# Side-chain replacements in an antibody Fv directed at TusA

The target was the sulfurtransferase TusA: MSENIHTLDARGLNCPLPILKTKKAIAALAAGDILEVTSTDPGSVKDLDSFCSQTGHEMVSSEQLENGFFFRIRKV

The starting Fv, numbered sequentially along each chain, was: VH: QVQLVQSGAEVKKPGASVKVSCKASGYTFTSYLMHWVRQAPGQGLEWMGYIELDDGDTKYNEKFRGKATMTSDTSASTAYMELSSLRSDDTAVYYCARNSESRWALGYWGQGTTVTVSS VL: DIVMTQSPSTLSASVGDRVTITCKASQDVRKLLAWYQQKPGKAPKLLISDASTLQSGVPSRFSGSGSGTEFTLTISSLQPDDFATYFCQQSLWGSLTFGQGTKLEIK

Co-folded model of the target and the binder:
């Protein structure tokens, strides 16, 4: 039942790069794995939420940090 | 202010290659995509692909896979597009373009580079 | 591959006219549709993104509407500066496709 955790650093990248990197990273994961994404572009919040809604992947958490954003996405 | 300045016009013979440059200024080069678009004389616009300028990863329109090679030099804030095995139907204006804040809309364009392939 | 078909291919109109250009997509592209203006010898200029979002510095006589497979660009009162070729562009899945263009000519 152990889920593997993978990280993606998308800080400093602007729309549409964070969602492009996320899409590629999550495609390489096994079902149940977690992708942790860090970004700085505010547009990534809406983009990643929409990505999860469209693909069926689970947005486990979406957090605003002091200087960016942090997401946990489970591959479904 | 965002500016994309392309290299000058090229005249080539069939079978040769050409490398078009696109020098960017006014923004953080590696934070964006760079697209390439061609326009043959009297014709519409054709998307050729893009390069992710942070790591050099590329996506090509399949029509241009094997014909076009997109690269970059991040220290020079310059993107490149090389065309190989030129044919007369490669004659076109080639544009570099950067996305706007609307993700996939192309808000900023270079002035275009005319490549002429004649025997 | 998503095919974008514009109509009409050529449109003749007079200053002051209301003109409409249509773009049809072969698949549902949601609202991922942009409109460009191009004058001879110049790079295209982005007018509208996301089907209806007017770009900064573009006159308010330009408007866009539509979603899914059918989109329109409207110029409410045509000006001399508006005679140009117009292109739509879809961006679903990060692969861009342009329509074939609509040439707007002075009558």
């Amino acid at each position: 039942m152990s889920e593997n955790i993978h990280t993606l650093d998308a800080r400093g990248l602007n729309c549409p790069l964070p969602i492009l990197k996320t899409k590629k990273a999550i495609a390489a994961l096994a079902a149940g794995d977690i992708l942790e994404v860090t970004s700085t572009d505010p547009g990534s919040v809406k983009d990643l939420d929409s990505f999860c809604s469209q693909t069926g992947h689970e947005m486990v958490s979406s957090e605003q940090l002091e200087n960016g954003f942090f997401f946990r996405i489970r591959k479904v | 202010q965002v500016q994309l300045v392309q290299s000058g016009a090229e005249v080539k013979k069939p079978g040769a290659s050409v490398k078009v440059s696109c020098k960017a200024s006014g923004y953080t080069f590696t934070s964006y995509l760079m697209h390439w678009v061609r326009q043959a004389p009297g014709q519409g616009l054709e998307w050729m692909g893009y390069i992710e300028l942070d790591d050099g990863d590329t996506k090509y329109n399949e029509k241009f896979r094997g014909k076009a090679t997109m690269t970059s030099d991040t220290s020079a804030s310059t993107a490149y597009m090389e065309l190989s095995s030129l044919r007369s139907d490669d004659t076109a204006v080639y544009y570099c373009a950067r996305n706007s804040e609307s993700r996939w809309a192309l808000g900023y364009w270079g002035q275009g580079t005319t490549v002429t392939v004649s025997s | 591959d998503i095919v974008m078909t514009q109509s009409p291919s050529t449109l003749s109109a007079s200053v002051g006219d209301r003109v409409t250009i249509t773009c049809k997509a072969s698949q549902d592209v949601r609202k991922l549709l942009a409109w460009y203006q191009q004058k001879p010898g110049k790079a295209p200029k982005l007018l509208i993104s996301d089907a209806s979002t007017l770009q900064s510095g573009v006159p308010s006589r330009f408007s866009g509407s539509g979603s899914g497979t059918e989109f329109t660009l409207t110029i409410s009162s045509l000006q001399p500066d508006d005679f140009a070729t117009y292109f739509c562009q879809q961006s679903l899945w990060g692969s861009l496709t342009f329509g074939q263009g609509t040439k707007l000519e002075i009558k």

All structures and binding outcomes described here were predicted by computation rather than measured.

(1) The first candidate carried heavy-chain E52Y. The original glutamate, in CDR-H2, lay against target L17 and formed salt bridges with target K21 and K24. As far as binding was concerned, the replacement was predicted to be highly detrimental, and the starting design remained the running best. The candidate could not be placed reliably on the target, but losing a negative charge beside these lysines was a plausible cause.

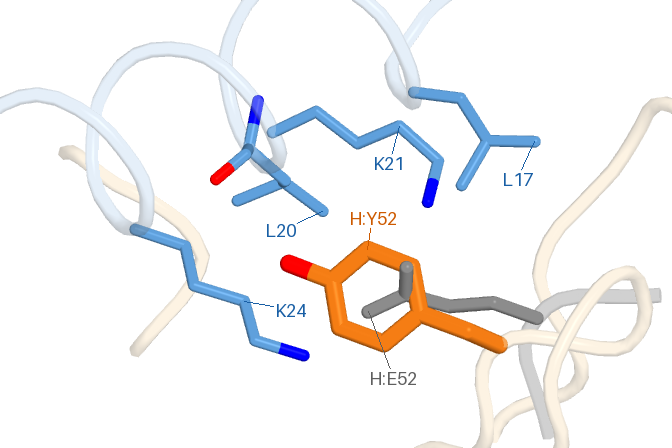
Heavy-chain E52Y is shown with the old side chain in gray, the new one in orange, and target L17, L20, K21 and K24 in blue. Each close-up shows one of several predicted models, with close polar atoms joined by dashes; some don't hold up in repeat predictions, and the text doesn't count them.

(2) Light-chain S91G removed a CDR-L3 side chain that had no lasting contact with the target. After this replacement, predicted affinity was roughly level with the running best, which was retained. The glycine also stayed clear of the target, and new packing of light-chain W93 against target Q54 and T55 brought no evident advantage.

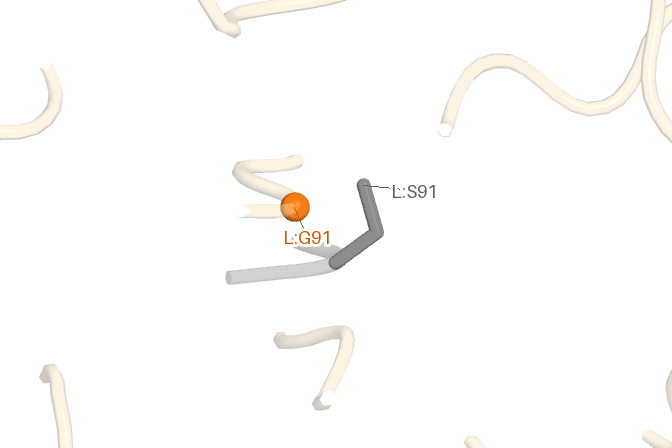
Light-chain S91G is shown, with no target residue near enough to draw.

(3) Heavy-chain A105G altered a CDR-H3 alanine that likewise lacked a stable target contact. The replacement appeared to help modelled binding, and the candidate became the running best. Although the glycine did not engage the target, heavy-chain S102 gained a hydrogen bond to target D41, and heavy-chain W104 left target L20 for C15 and I19. Glycine's backbone freedom may have let the loop settle more favorably.

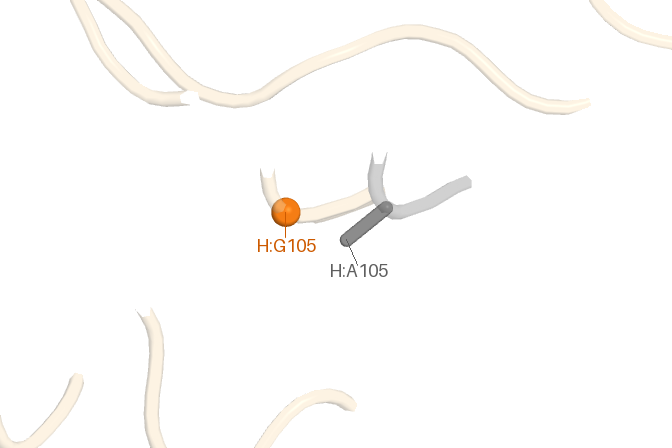
Heavy-chain A105G is shown, with no target residue in drawing range.

(4) Heavy-chain L33T replaced the CDR-H1 leucine that rested on target P16, L17 and L20. With threonine, the binder was predicted to hold the target far less firmly, and the candidate was discarded. The shorter, more polar residue reached P16 and L17 but not L20, probably leaving this hydrophobic patch poorly covered. Among other shifts, heavy-chain K59 approached the like charge of target K23, and light-chain R30 lost a hydrogen bond to target S50.

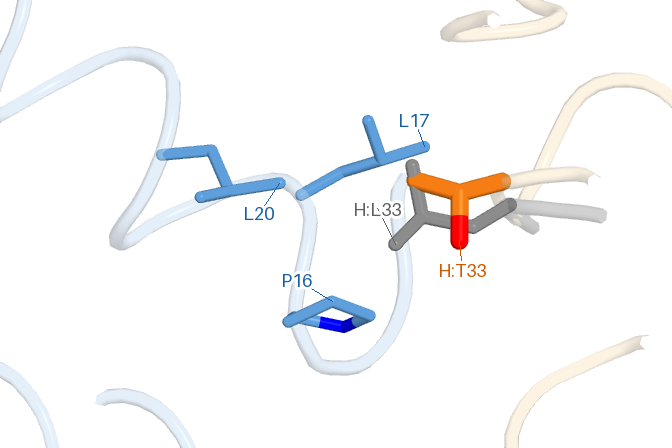
Heavy-chain L33T is shown with target P16, L17 and L20.

(5) Light-chain K31D reversed the charge of a CDR-L1 residue that had no consistent partner on the target. In terms of predicted binding, the replacement was beneficial, and it was carried forward. The aspartate formed a salt bridge with target K46, suggesting that a potential repulsion had become an attraction.

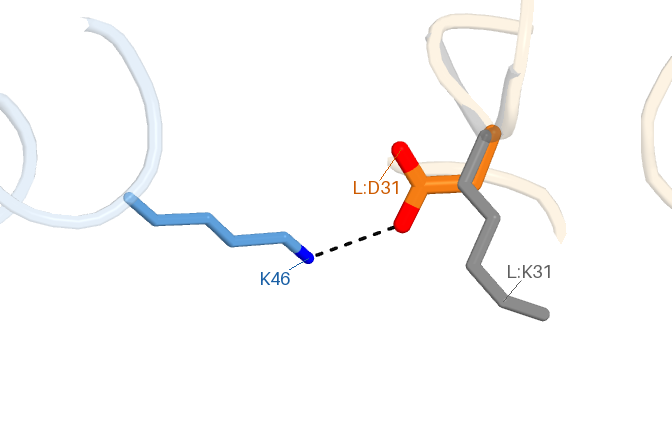
Light-chain K31D is shown with target K46.

(6) Light-chain G94L added a side chain where CDR-L3 had only grazed target L20. The binder then showed a loss in computed affinity relative to the running best, so glycine was kept. The leucine packed against target P16 and L20, and heavy-chain E52 also met L20. These added contacts did not explain the loss, although the loop may have needed glycine's flexibility.

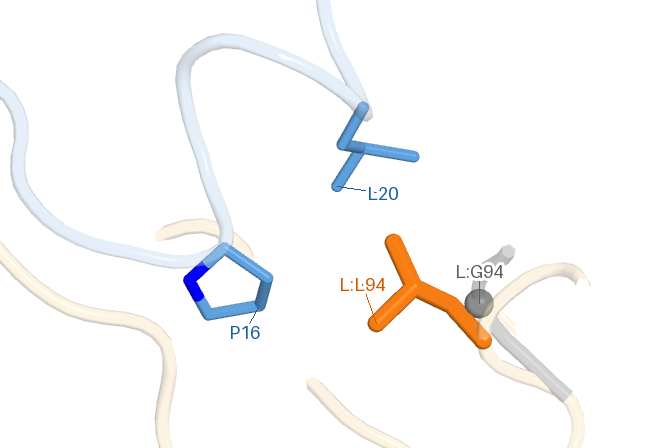
Light-chain G94L is shown with target P16 and L20.

(7) Heavy-chain W104S removed a CDR-H3 tryptophan that lay against target C15, P16, I19 and D47 and hydrogen-bonded to D47. The replacement seemed to help binding in the prediction, giving a new running best. Serine made no persistent contact, but neighboring heavy-chain R103 gained packing against target G43, K46 and D47. The bulky ring may have kept the arginine from seating well.

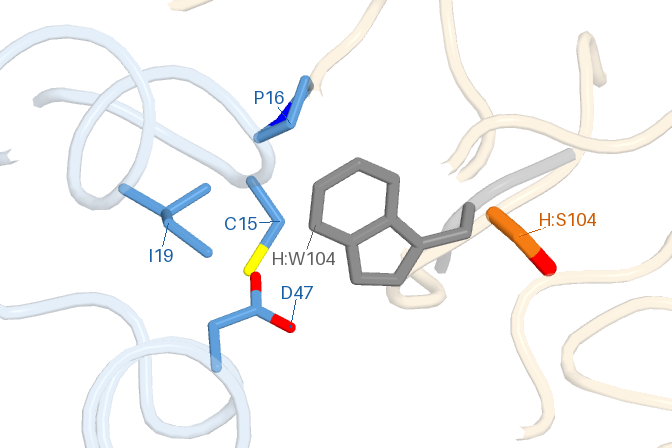
Heavy-chain W104S is shown with target C15, P16, I19 and D47.

(8) Heavy-chain T30Q lengthened a CDR-H1 residue that merely brushed target L13. With glutamine, the binder was expected to hold the target about as firmly, and the running best stood. The new side chain only skimmed target L13 and L17, consistent with a peripheral position.

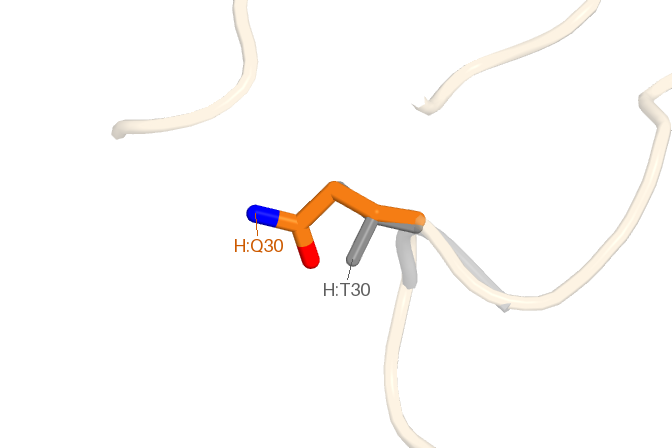
Heavy-chain T30Q is shown, with no target residue close enough to include.

(9) Light-chain R30Q replaced a CDR-L1 arginine that hydrogen-bonded to target S50 and leaned on S50 and Q54. For target binding, the replacement was computed to be beneficial, and it joined the running best. Glutamine exchanged those contacts for a hydrogen bond to target Q54. A shorter, neutral side chain may have better suited this uncharged, polar stretch of helix.

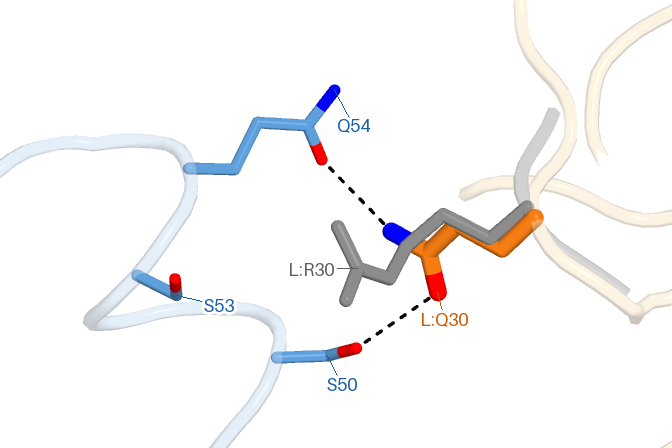
Light-chain R30Q is shown with target S50, S53 and Q54.

(10) Light-chain L33V shortened a CDR-L1 leucine with no sustained target contact. Afterwards, predicted affinity was near parity with the running best, and the replacement was not adopted. Valine also stayed off the target. The hydrogen bond between light-chain Q30 and target Q54 disappeared, suggesting that it contributed little by itself.

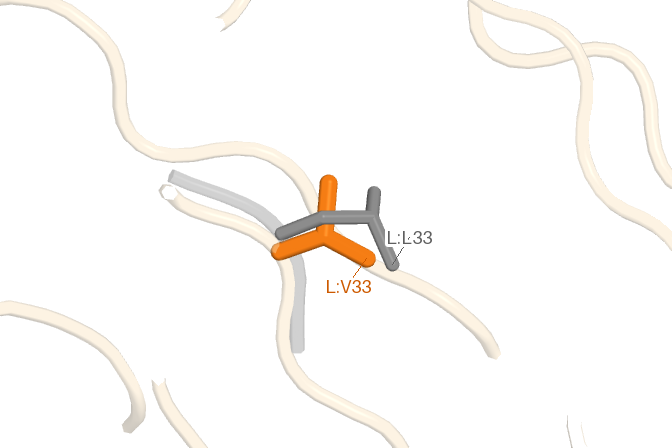
Light-chain L33V is shown, with no target residue near enough to draw.

(11) Heavy-chain L33F substituted an aromatic ring for the leucine covering target P16, L17 and L20. This appeared to hurt modelled binding severely, and leucine was retained. Phenylalanine touched the same residues, and heavy-chain N99 gained a hydrogen bond to the backbone of target C15, so the contacts alone gave no explanation. Taken with the threonine result, the loss suggested that the patch required leucine's size and shape as well as its hydrophobicity.

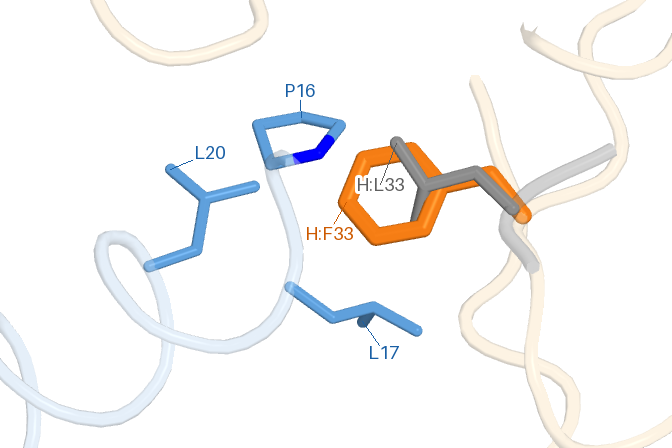
Heavy-chain L33F is shown with target P16, L17 and L20.

(12) Light-chain D31Y replaced the aspartate that formed a salt bridge with target K46. With tyrosine, the binder was predicted to hold the target much less firmly, and the candidate was set aside. The ring lay against K46 but could not balance its charge, which probably contributed to the loss. Heavy-chain R103 also shifted from target G43 toward C15 and P16, and heavy-chain L33 lost contact with target L20.

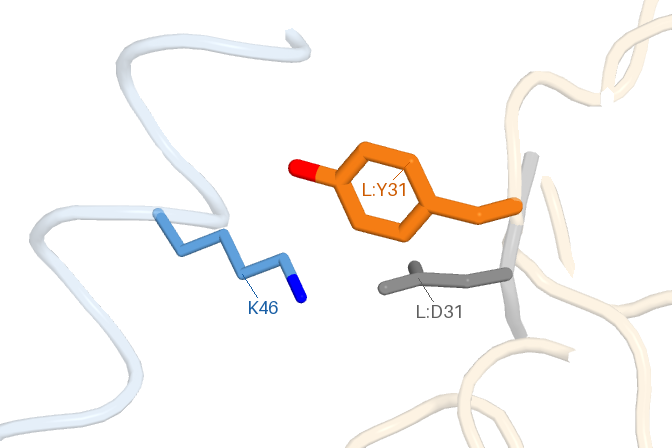
Light-chain D31Y is shown with target K46.

(13) Heavy-chain S31N changed a CDR-H1 serine that hydrogen-bonded to the backbone of target G12 and shared a backbone-to-backbone hydrogen bond with target N14. As far as predicted binding went, the replacement was essentially neutral, and serine stayed. Asparagine preserved these bonds, which likely explained the tolerance. Its added packing on G12, and that of light-chain W93 on target S50, made no clear difference.

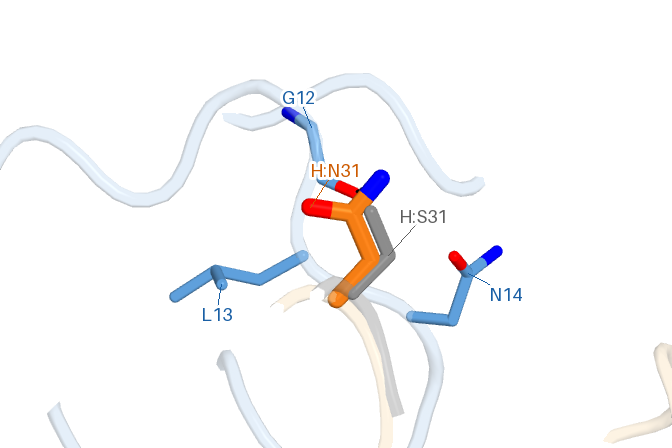
Heavy-chain S31N is shown with target G12, L13 and N14.

(14) Light-chain D31F put phenylalanine in place of the aspartate paired with target K46. After this replacement, computed affinity fell far below that of the running best, which was kept. The ring found no stable contact, and heavy-chain R103 moved from target G43 and K46 toward C15 and P16. The similar results for both aromatic residues pointed to the value of the carboxylate, although their bulk may also have mattered.

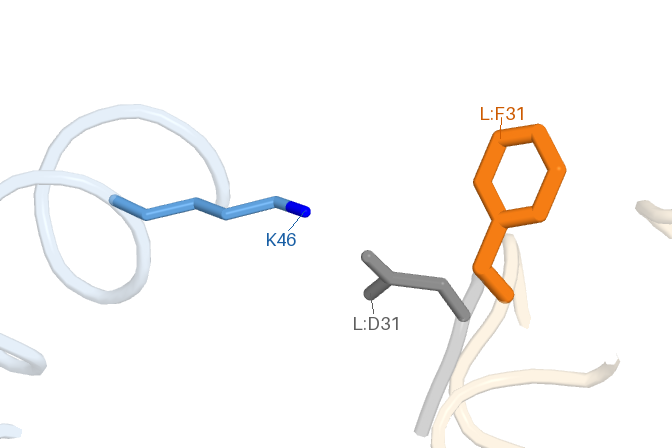
Light-chain D31F is shown with target K46.

(15) Heavy-chain S31L exchanged the serine bonded to the backbones of target G12 and N14 for a hydrophobic residue. It seemed to hurt predicted binding and was not retained. Leucine kept the backbone bond with N14 and touched G12 but, unlike serine or asparagine, offered G12 no hydrogen bond. That loss apparently outweighed new hydrogen bonds from heavy-chain Y32 and N99 to target N14 and C15, respectively.

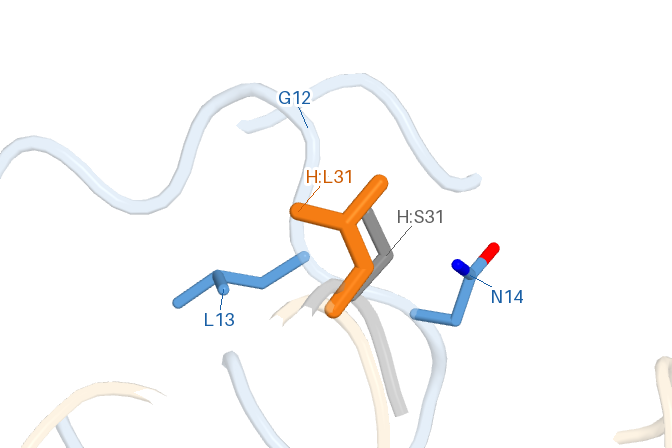
Heavy-chain S31L is shown with target G12, L13 and N14.

The best design overall combined heavy-chain W104S and A105G with light-chain R30Q and K31D. It was predicted to bind far better than the starting design, with a confidently modelled interface.

Its sequence was: VH: QVQLVQSGAEVKKPGASVKVSCKASGYTFTSYLMHWVRQAPGQGLEWMGYIELDDGDTKYNEKFRGKATMTSDTSASTAYMELSSLRSDDTAVYYCARNSESRSGLGYWGQGTTVTVSS VL: DIVMTQSPSTLSASVGDRVTITCKASQDVQDLLAWYQQKPGKAPKLLISDASTLQSGVPSRFSGSGSGTEFTLTISSLQPDDFATYFCQQSLWGSLTFGQGTKLEIK

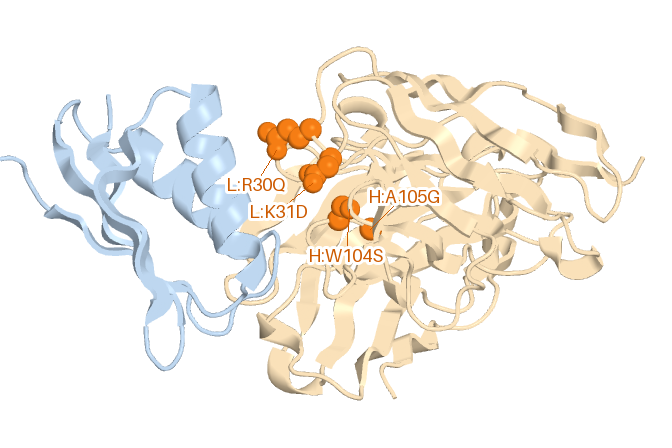
The whole final complex is shown with the target in pale blue, the binder in pale orange, and side chains that differ from the start as orange spheres.

The predictions favored acidic side chains opposite the target's lysines: heavy-chain E52, D54, D55 and D57 around target K21 and K24, and light-chain D31 at target K46. They preferred leucine at heavy-chain position 33 over target P16, L17 and L20, and a small hydrogen-bonding residue at heavy-chain position 31 beside target G12. Further support came from positions that were never varied, including heavy-chain Y50 on target L20, heavy-chain R103 paired with target D47, and light-chain W93 on target I19, F51 and Q54. Small residues were favored at heavy-chain positions 104 and 105, as was neutral glutamine at light-chain position 30.

The predictions argued against aromatic residues in place of heavy-chain E52 or light-chain D31, threonine or phenylalanine at heavy-chain position 33, and leucine at heavy-chain position 31 or light-chain position 94. On this surface, they rewarded matched charge and fit more than added contact.